Minibinder design review: ribonuclease VapC

The target was the ribonuclease VapC from Haloarculaceae, possibly a single domain of the full protein.

Target sequence: MILDACFLIDLLEGDDAAVAKLDEISDDLLVVPTLVYTEVAVGIDPETAAGKRFEEIMDGIPLAPYDGEATRHAVDVQRDLQSRGERIGAVDAMIAGIALARGEPIVTRNAGEFARTPVRVSPY

The site was mostly helical, mixing hydrophobic patches with charged side chains. A 90-residue minibinder covered it with its first and third helices.

Starting binder: AGSDPEELVAAIFEEFADDFFDYLFDLYLAENGDDDDDDDDDDDDDDDDELREAFRNSDDYQDEYDDFQEDFRDRFQDILEALARLNEEG

Structure prediction before any mutation:
Amino acid sequence: MILDACFLIDLLEGDDAAVAKLDEISDDLLVVPTLVYTEVAVGIDPETAAGKRFEEIMDGIPLAPYDGEATRHAVDVQRDLQSRGERIGAVDAMIAGIALARGEPIVTRNAGEFARTPVRVSPY
Amino acid sequence: AGSDPEELVAAIFEEFADDFFDYLFDLYLAENGDDDDDDDDDDDDDDDDELREAFRNSDDYQDEYDDFQEDFRDRFQDILEALARLNEEG
């Protein structure tokens, strides 16, 4: 299960659907893309309650790097979409590449961005 | 806050510079012809290094990088606004 930034933020805000989703998938292998982790980490104050919750959430979750296999999948996705005038954001293409390389769904609120890709979405 | 959003964007782009470049380069190759990354020809490896350097110094790369950075800024601004609310709560 690849966790998107919106899911991490919703968890930190205490969103009921996100919290219920995390409980539902707690027995699955969860990973966070390193870029997604960094987007949250650089902007959160570690001395706040939310910053401490973020550290607790991430303590048991490994990071998934963007590698050569992920690059090939991301490029294939974006090239196909560009040929139809349906380009997605570069970060979403990179996250899709990671998910396809691993054969795992993405946990996200933004199913529409990934619906045009081969990526499986696990919505909440 | 204690940090300028532009400084945070710059820090992220510095940390992930290789990943962002690899994405843009491979996409550029796919748009301009087949990329034979699975080819085991050693001369192709040397050509890839020359193509990477030429692309890195090209106007095409600079344009794609600027577009990427602008799109990333818009995405990241939404994330920072949510995080600012969280930082104020506690």
């Amino acid at each position: 299960m690849i966790l998107d930034a919106c899911f991490l933020i919703d968890l930190l805000e205490g969103d009921d659907a996100a919290v219920a989703k995390l409980d539902e998938i707690s027995d699955d292998l969860l990973v966070v893309p390193t870029l997604v982790y960094t987007e949250v980490a650089v902007g959160i104050d570690p001395e706040t309650a939310a910053g401490k919750r973020f550290e607790e959430i991430m303590d048991g979750i490994p990071l998934a790097p963007y590698d050569g296999e992920a690059t090939r999948h991301a490029v294939d996705v974006q090239r196909d979409l560009q040929s139809r005038g349906e380009r997605i954001g570069a970060v979403d293409a990179m996250i899709a590449g990671i998910a396809l390389a691993r054969g795992e769904p993405i946990v996200t609120r933004n199913a529409g961005e990934f619906a045009r890709t081969p990526v499986r979405v696990s919505p909440y | 806050a204690g940090s300028d959003p532009e400084e945070l964007v710059a820090a992220i782009f510095e940390e992930f510079a290789d990943d962002f470049f690899d994405y843009l380069f491979d996409l550029y190759l796919a748009e301009n012809g087949d990329d034979d990354d699975d080819d085991d020809d050693d001369d192709d490896d040397d050509d890839d290094d020359e193509l990477r350097e030429a692309f890195r110094n090209s106007d095409d790369y600079q344009d794609e990088y600027d577009d990427f950075q602008e799109d990333f800024r818009d995405r990241f601004q939404d994330i920072l606004e949510a995080l600012a609310r969280l930082n104020e709560e506690g």

All structures and effects on binding were computed, and none has been tested experimentally. Each variant was built on the working design, the best up to that point, and compared with it. Mutations always refer to the binder.

Variant 1. With A1G and I12F, binding was expected to be weaker than the working design's. Position 1 stayed clear of the target. In helix 1, I12 had only grazed target L35, T38, E39 and V42, while the larger phenylalanine settled against L35, T38 and E39. Elsewhere, binder F68 lost target M94 and binder Y23 shifted, so the added bulk may have disturbed other packing. Neither mutation was kept.

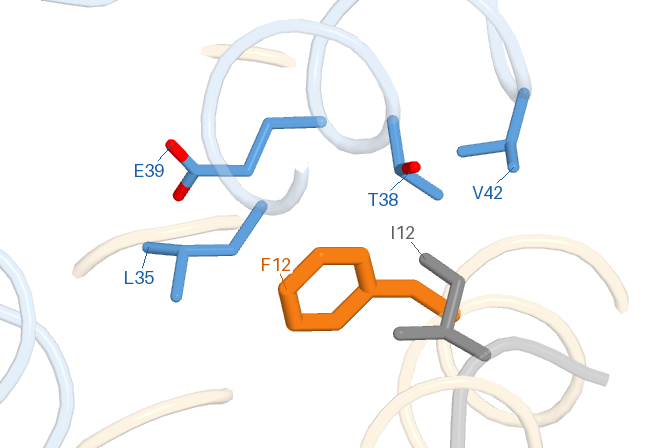
I12F beside target L35, T38, E39 and V42, with the old side chain gray, the new one orange and target residues blue. These views use one predicted model apiece and draw its polar contacts as dashes; the description keeps to bonds found in a majority of the models.

Variant 2. The binder with Y23F and I79Y was predicted to bind less avidly. Removing the hydroxyl at position 23 removed a hydrogen bond to target Q78, and the ring exchanged target Y66 for V75. In helix 3, Y79 kept isoleucine's contacts with target I9 and E39 and reached A5 and C6, but binder A82 came away from I9. The pair was dropped, with the cause unresolved.

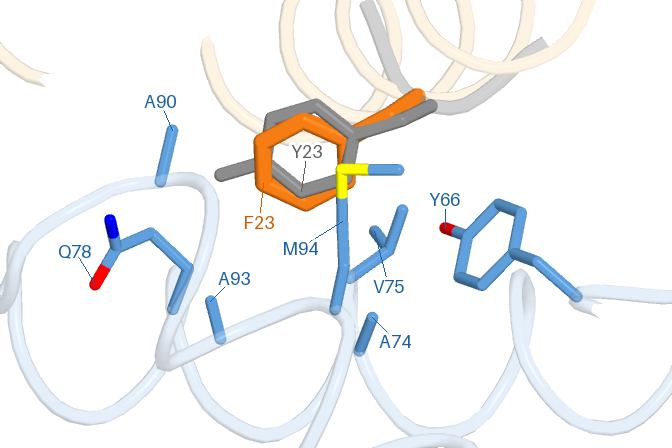
Y23F among target Y66, V75, Q78 and M94.

Variant 3. L8I with E31L gave a modeled interface about as good as the working design's. I8 sat more firmly on target V42, although binder F76 lost that residue. L31 replaced a hydrogen bond to target Q82 with packing against R79 and Q82. These trades may have balanced, and neither was adopted.

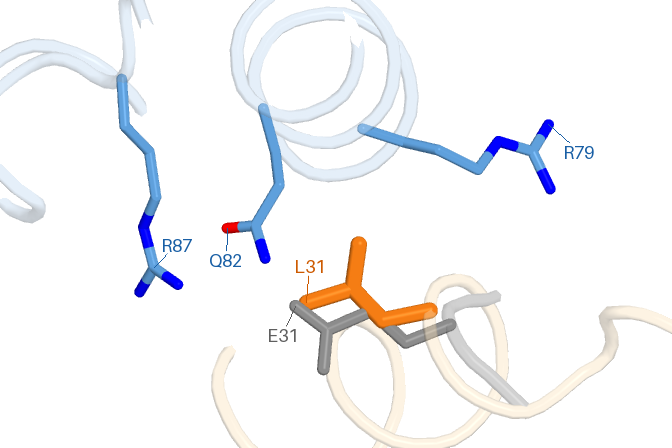
E31L near target R79, Q82 and R87.

Variant 4. Following E31Q, the complex was predicted to be equally stable. The neutral amide preserved the hydrogen bond to target Q82, suggesting that the charge mattered little. The working design stayed unchanged.

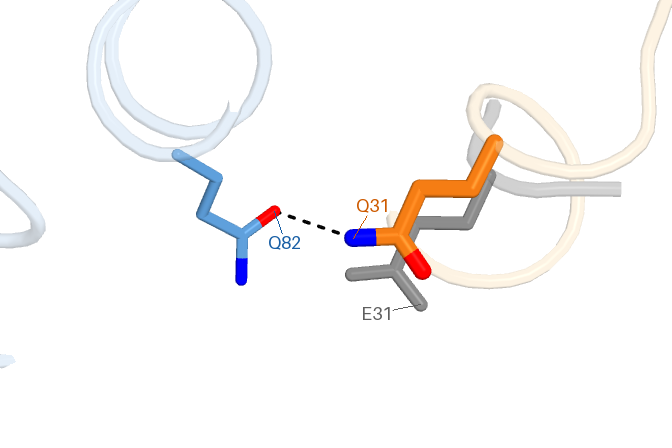
E31Q beside target Q82.

Variant 5. For I12L with L83I, weaker binding was expected. L12 rested on target T38 and E39, and I83 met the same V40, G43 and I44 as leucine had. However, binder F68 lost target V91 and binder F72 lost E39. Even isomer swaps can change how a helix seats, which may have happened here. Both were discarded.

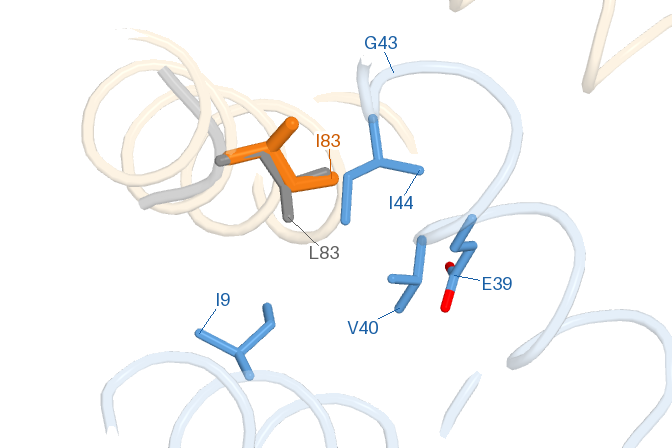
L83I near target V40, G43 and I44.

Variant 6. The binder carrying F16H and L83F was predicted to bind more avidly. Histidine preserved the ring packing on target T34, L35 and T38 and added a hydrogen bond to T38. F83 retained target V40, G43 and I44 and extended to V42, plausibly because a flat ring lies well over a glycine. Either mutation could have supplied the gain, and both entered the working design.

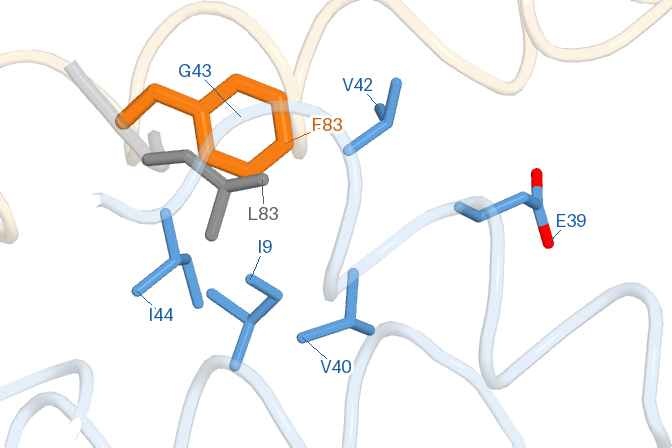
L83F near target V40, V42, G43 and I44.

Variant 7. With E64Q, D71P and F76Y, the computed interface was far worse than the working design's. Q64 gave up a salt bridge to target R87, and Y76 only brushed target E39, on which phenylalanine had packed. P71 still touched target G89, but proline lacks a backbone amide hydrogen and probably strained helix 3. Binder F68, I79 and F83 also lost contacts. All three mutations were rejected, with none singled out as the cause.

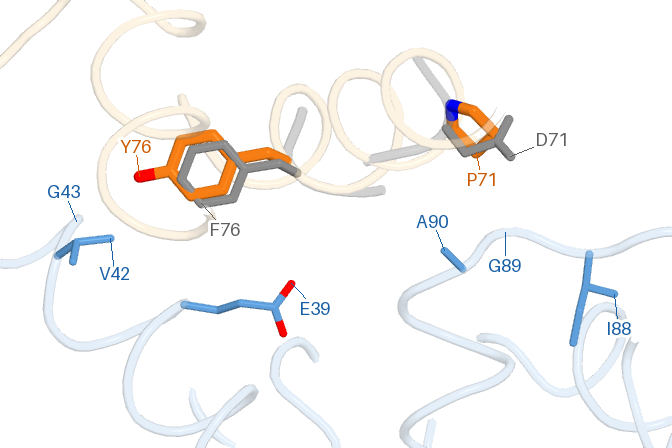
F76Y and D71P with target E39, V42, G89 and A90.

Variant 8. Following A1G alone, the modeled complex was more stable. Neither residue made a lasting contact with the target, so the contacts did not explain the gain. G1 was carried forward. In hindsight, this cast suspicion on I12F in variant 1, although the background had changed.

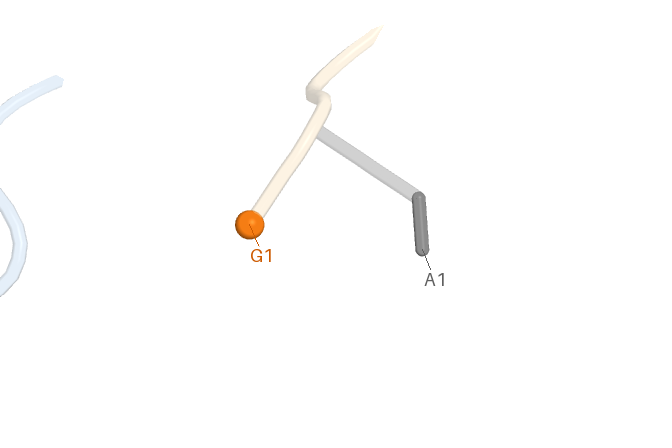
A1G, with the old binder overlaid on the new pose and no target residue close enough to draw.

Variant 9. For I12L, binding was expected to be weaker. Isoleucine now lay against target T38 and V42, whereas leucine held only T38. Binder F20, I79 and F83 also lost target L35, E39 and V42, respectively. Side-chain shape at position 12 apparently influenced the seating of both helices, and I12 stayed.

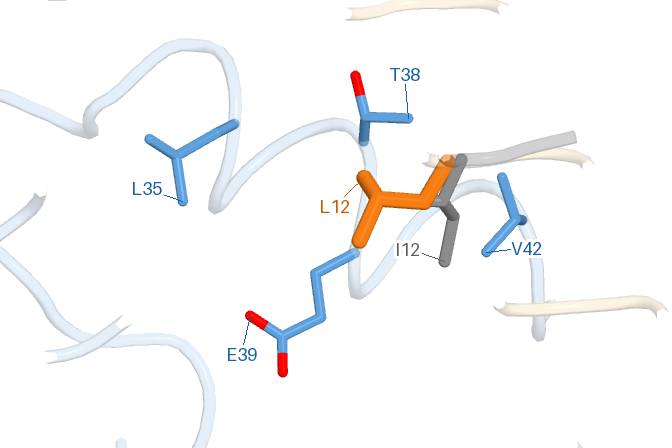
I12L beside target L35, T38, E39 and V42.

Variant 10. Y23F and I79Y, retried on the updated design, were predicted to make the binder less avid. F23 again lacked the hydrogen bond to target Q78. Y79 reached target A5 and C6 but this time lost E39, while binder F83 gained I9 and let go of V42. The pair was set aside.

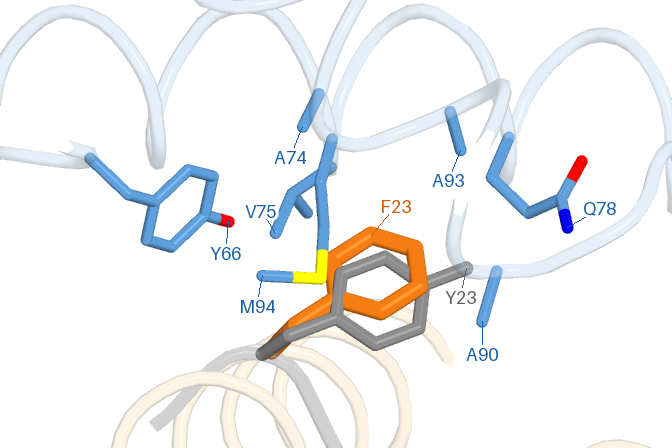
Y23F among target Y66, A74, Q78 and A93.

Variant 11. D22R, D26E and E31N together gave a better computed interface. R22 packed on target T71, which the shorter aspartate had scarcely reached. E26 packed there too, replacing aspartate's hydrogen bond, and N31 kept the bond to target Q82. Longer side chains and less negative charge may have suited this acidic target, but individual contributions were not separated. All three were carried forward.

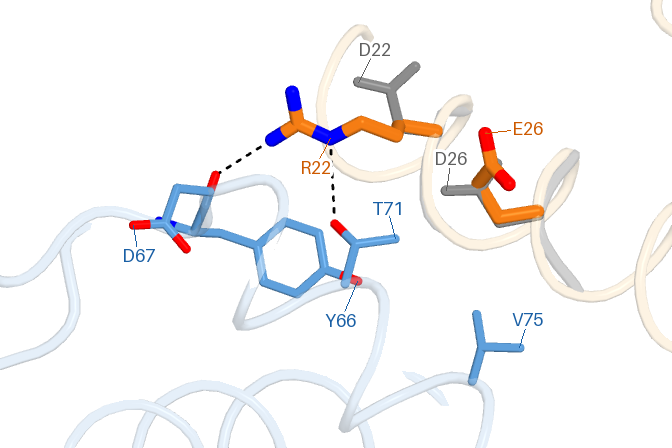
D22R and D26E near target Y66, D67, T71 and V75.

Variant 12. Following Y23F alone, the complex was predicted to be about equally stable. The ring kept target Y66, A74, A90, A93 and M94, and packed against V75 and Q78. The hydrogen bond to Q78 thus seemed dispensable while this packing held. Y23 remained in the working design.

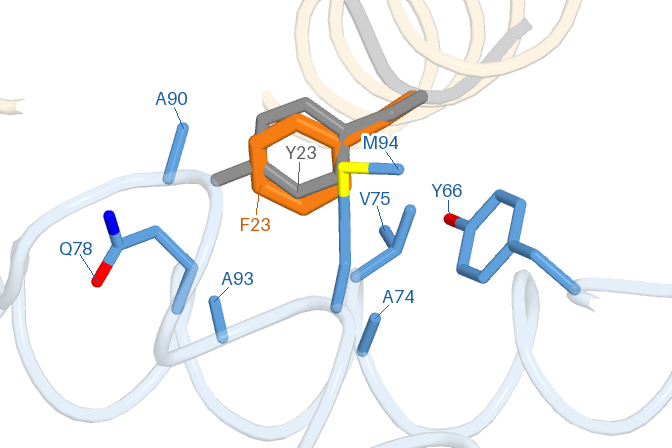
Y23F surrounded by target Y66, A74, V75, Q78, A90, A93 and M94.

Variant 13. For F20L with Y23F, much weaker binding was expected. F20 had spanned target L35 and M94, but leucine lost L35 and hardly reached M94. F23 lost target Y66 and the Q78 hydrogen bond, and binder F68 and F83 lost M94 and V42, respectively. Since Y23F alone was tolerated, adding F20L accounted for the decline, probably by underfilling a hydrophobic patch. The pair was rejected.

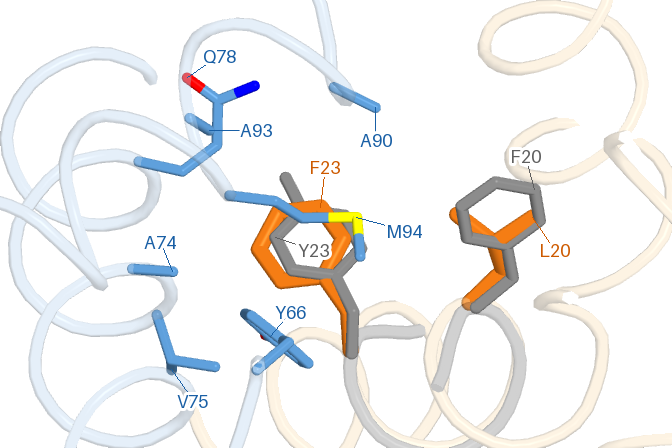
Y23F and F20L near target Y66, A90, A93 and M94.

Variant 14. The binder with I79Y alone was predicted to bind less avidly. Tyrosine gained target A5 and C6 but left E39, and binder F83 again traded V42 for I9. The ring seemed to fit poorly despite its reach, making it the likely liability in variants 2 and 10. I79 was retained.

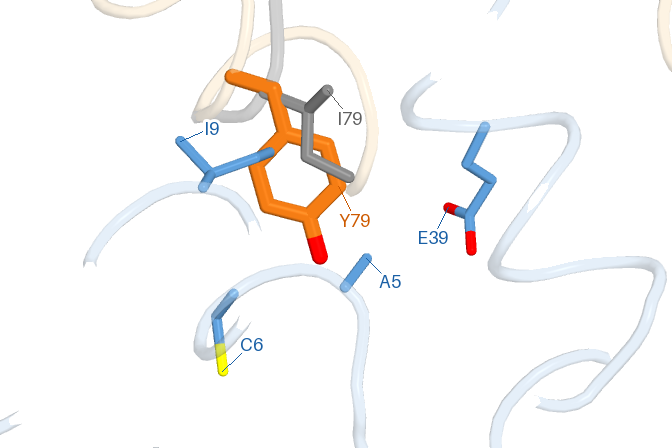
I79Y beside target A5, C6, I9 and E39.

Variant 15. With E15V, Y23F and I79Y, the modeled interface was worse. Position 15 only skimmed target T38 before and after, and F23 packed as in variant 12. Y79 repeated its shift away from target E39, with binder F83 losing V42. The additions did not offset I79Y, and none was kept.

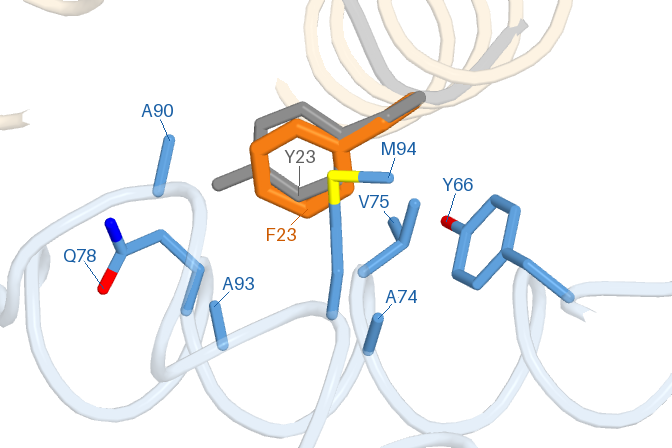
Y23F among target Y66, V75, Q78 and A90.

Variant 16. Following L8A and I79Y, the complex was predicted to be less stable. Alanine still touched target V42, as leucine had, and Y79 formed a hydrogen bond to the backbone of target C6. Yet Y79 and binder F76 both lost target E39, and binder F83 lost V42. The new bond apparently could not repay the lost packing, and the pair was dropped.

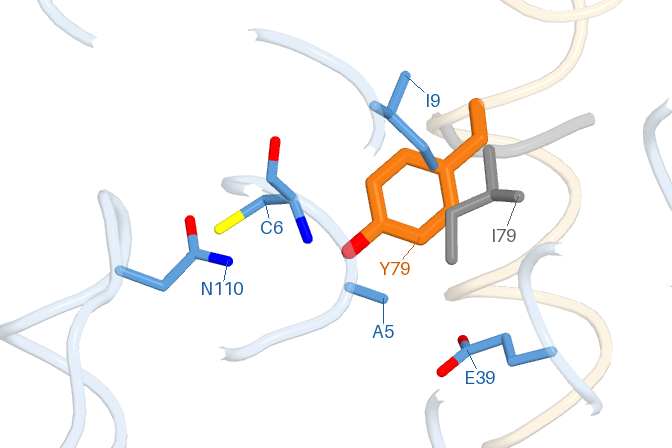
I79Y near target A5, C6, I9, E39 and N110.

Variant 17. For R22N, binding was expected to be on par with the working design's. Asparagine made only glancing contact with target T71, so neither arginine's packing nor its positive charge appeared essential. R22 stayed.

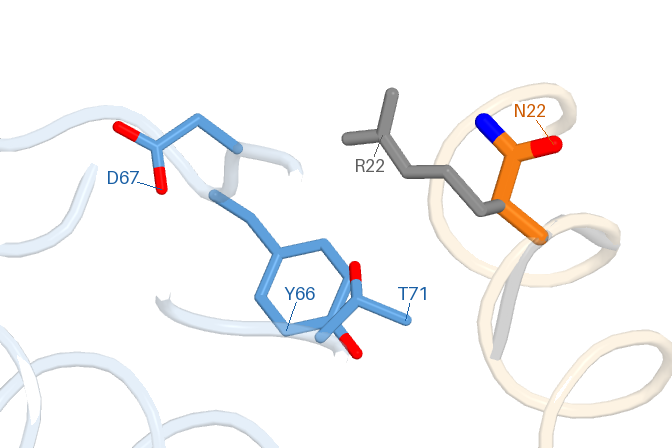
R22N near target Y66, D67 and T71.

Variant 18. The binder with D34L was predicted to bind about as avidly. This loop residue lost its salt bridge to target R79, and leucine found no replacement contact. The bridge may have contributed little, as is common for ion pairs on flexible loops. D34 stayed.

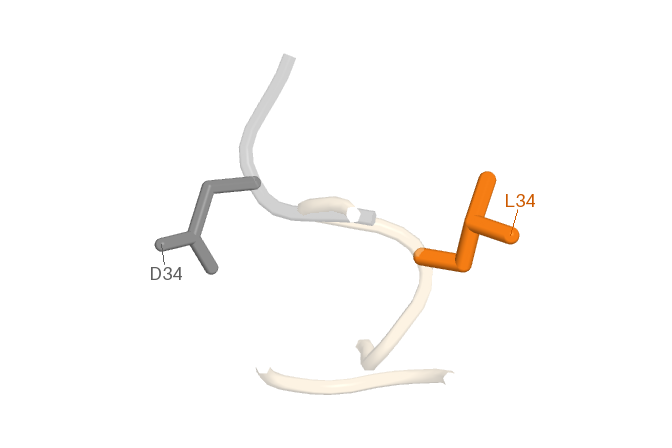
D34L, with the old binder overlaid on the new pose and no target residue near enough to show.

Variant 19. I12F, F20L and Y23F together gave a computed interface about equal to the working design's. L20 again made only faint contact and F23 lacked the Q78 hydrogen bond, but F12 spread across target L35, T38, E39 and V91. Adding I12F therefore recovered the large loss of variant 13, plausibly by covering L35 where F20 had withdrawn. That ring may need the room left by a smaller residue 20, which would also fit variant 1. The set was not adopted.

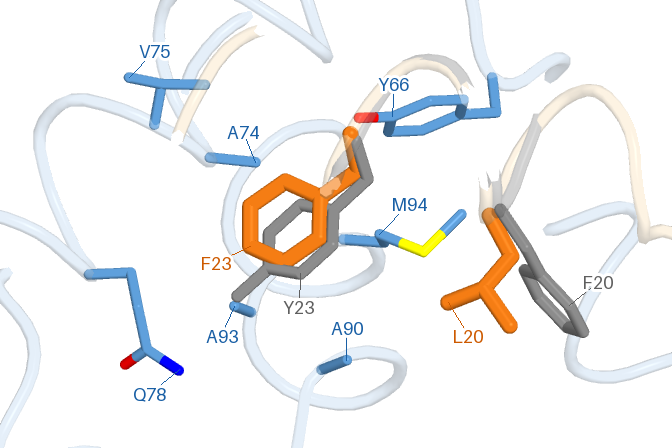
Y23F and F20L among target Y66, Q78, A90 and M94.

The best design overall was variant 11, carrying A1G, F16H, D22R, D26E, E31N and L83F. It was predicted to bind far better than the starting design, with a confidently modeled interface.

Final binder: GGSDPEELVAAIFEEHADDFFRYLFELYLANNGDDDDDDDDDDDDDDDDELREAFRNSDDYQDEYDDFQEDFRDRFQDILEAFARLNEEG

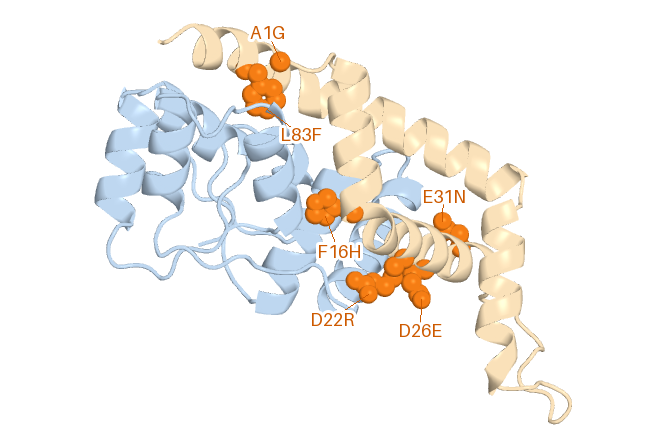
The final complex, with the target pale blue, the binder pale orange and side chains that differ from the start as orange spheres.

For this target, the predictions favored aromatic coverage of the hydrophobic surface. Binder F20 covered target L35 and M94, and either tyrosine or phenylalanine served at position 23. Isoleucine was preferred at 79, and at 12 when F20 was present. H16, hydrogen-bonded to target T38, and F83, over target V40, V42, G43 and I44, were favored as a pair. Every variant that broke the contact of F83 with V42 fared worse.

Binder F68, F72, F76 and L86 completed the modeled packing, while R75 formed salt bridges with target D4, E39 and D92, and R85 with E13. None of these was tested by a single mutation. Binder positions 22, 31 and 34 appeared tolerant. The predictions argued against tyrosine at 79, leucine at 12, shrinking F20 without a compensating ring, and the combination of E64Q, D71P and F76Y.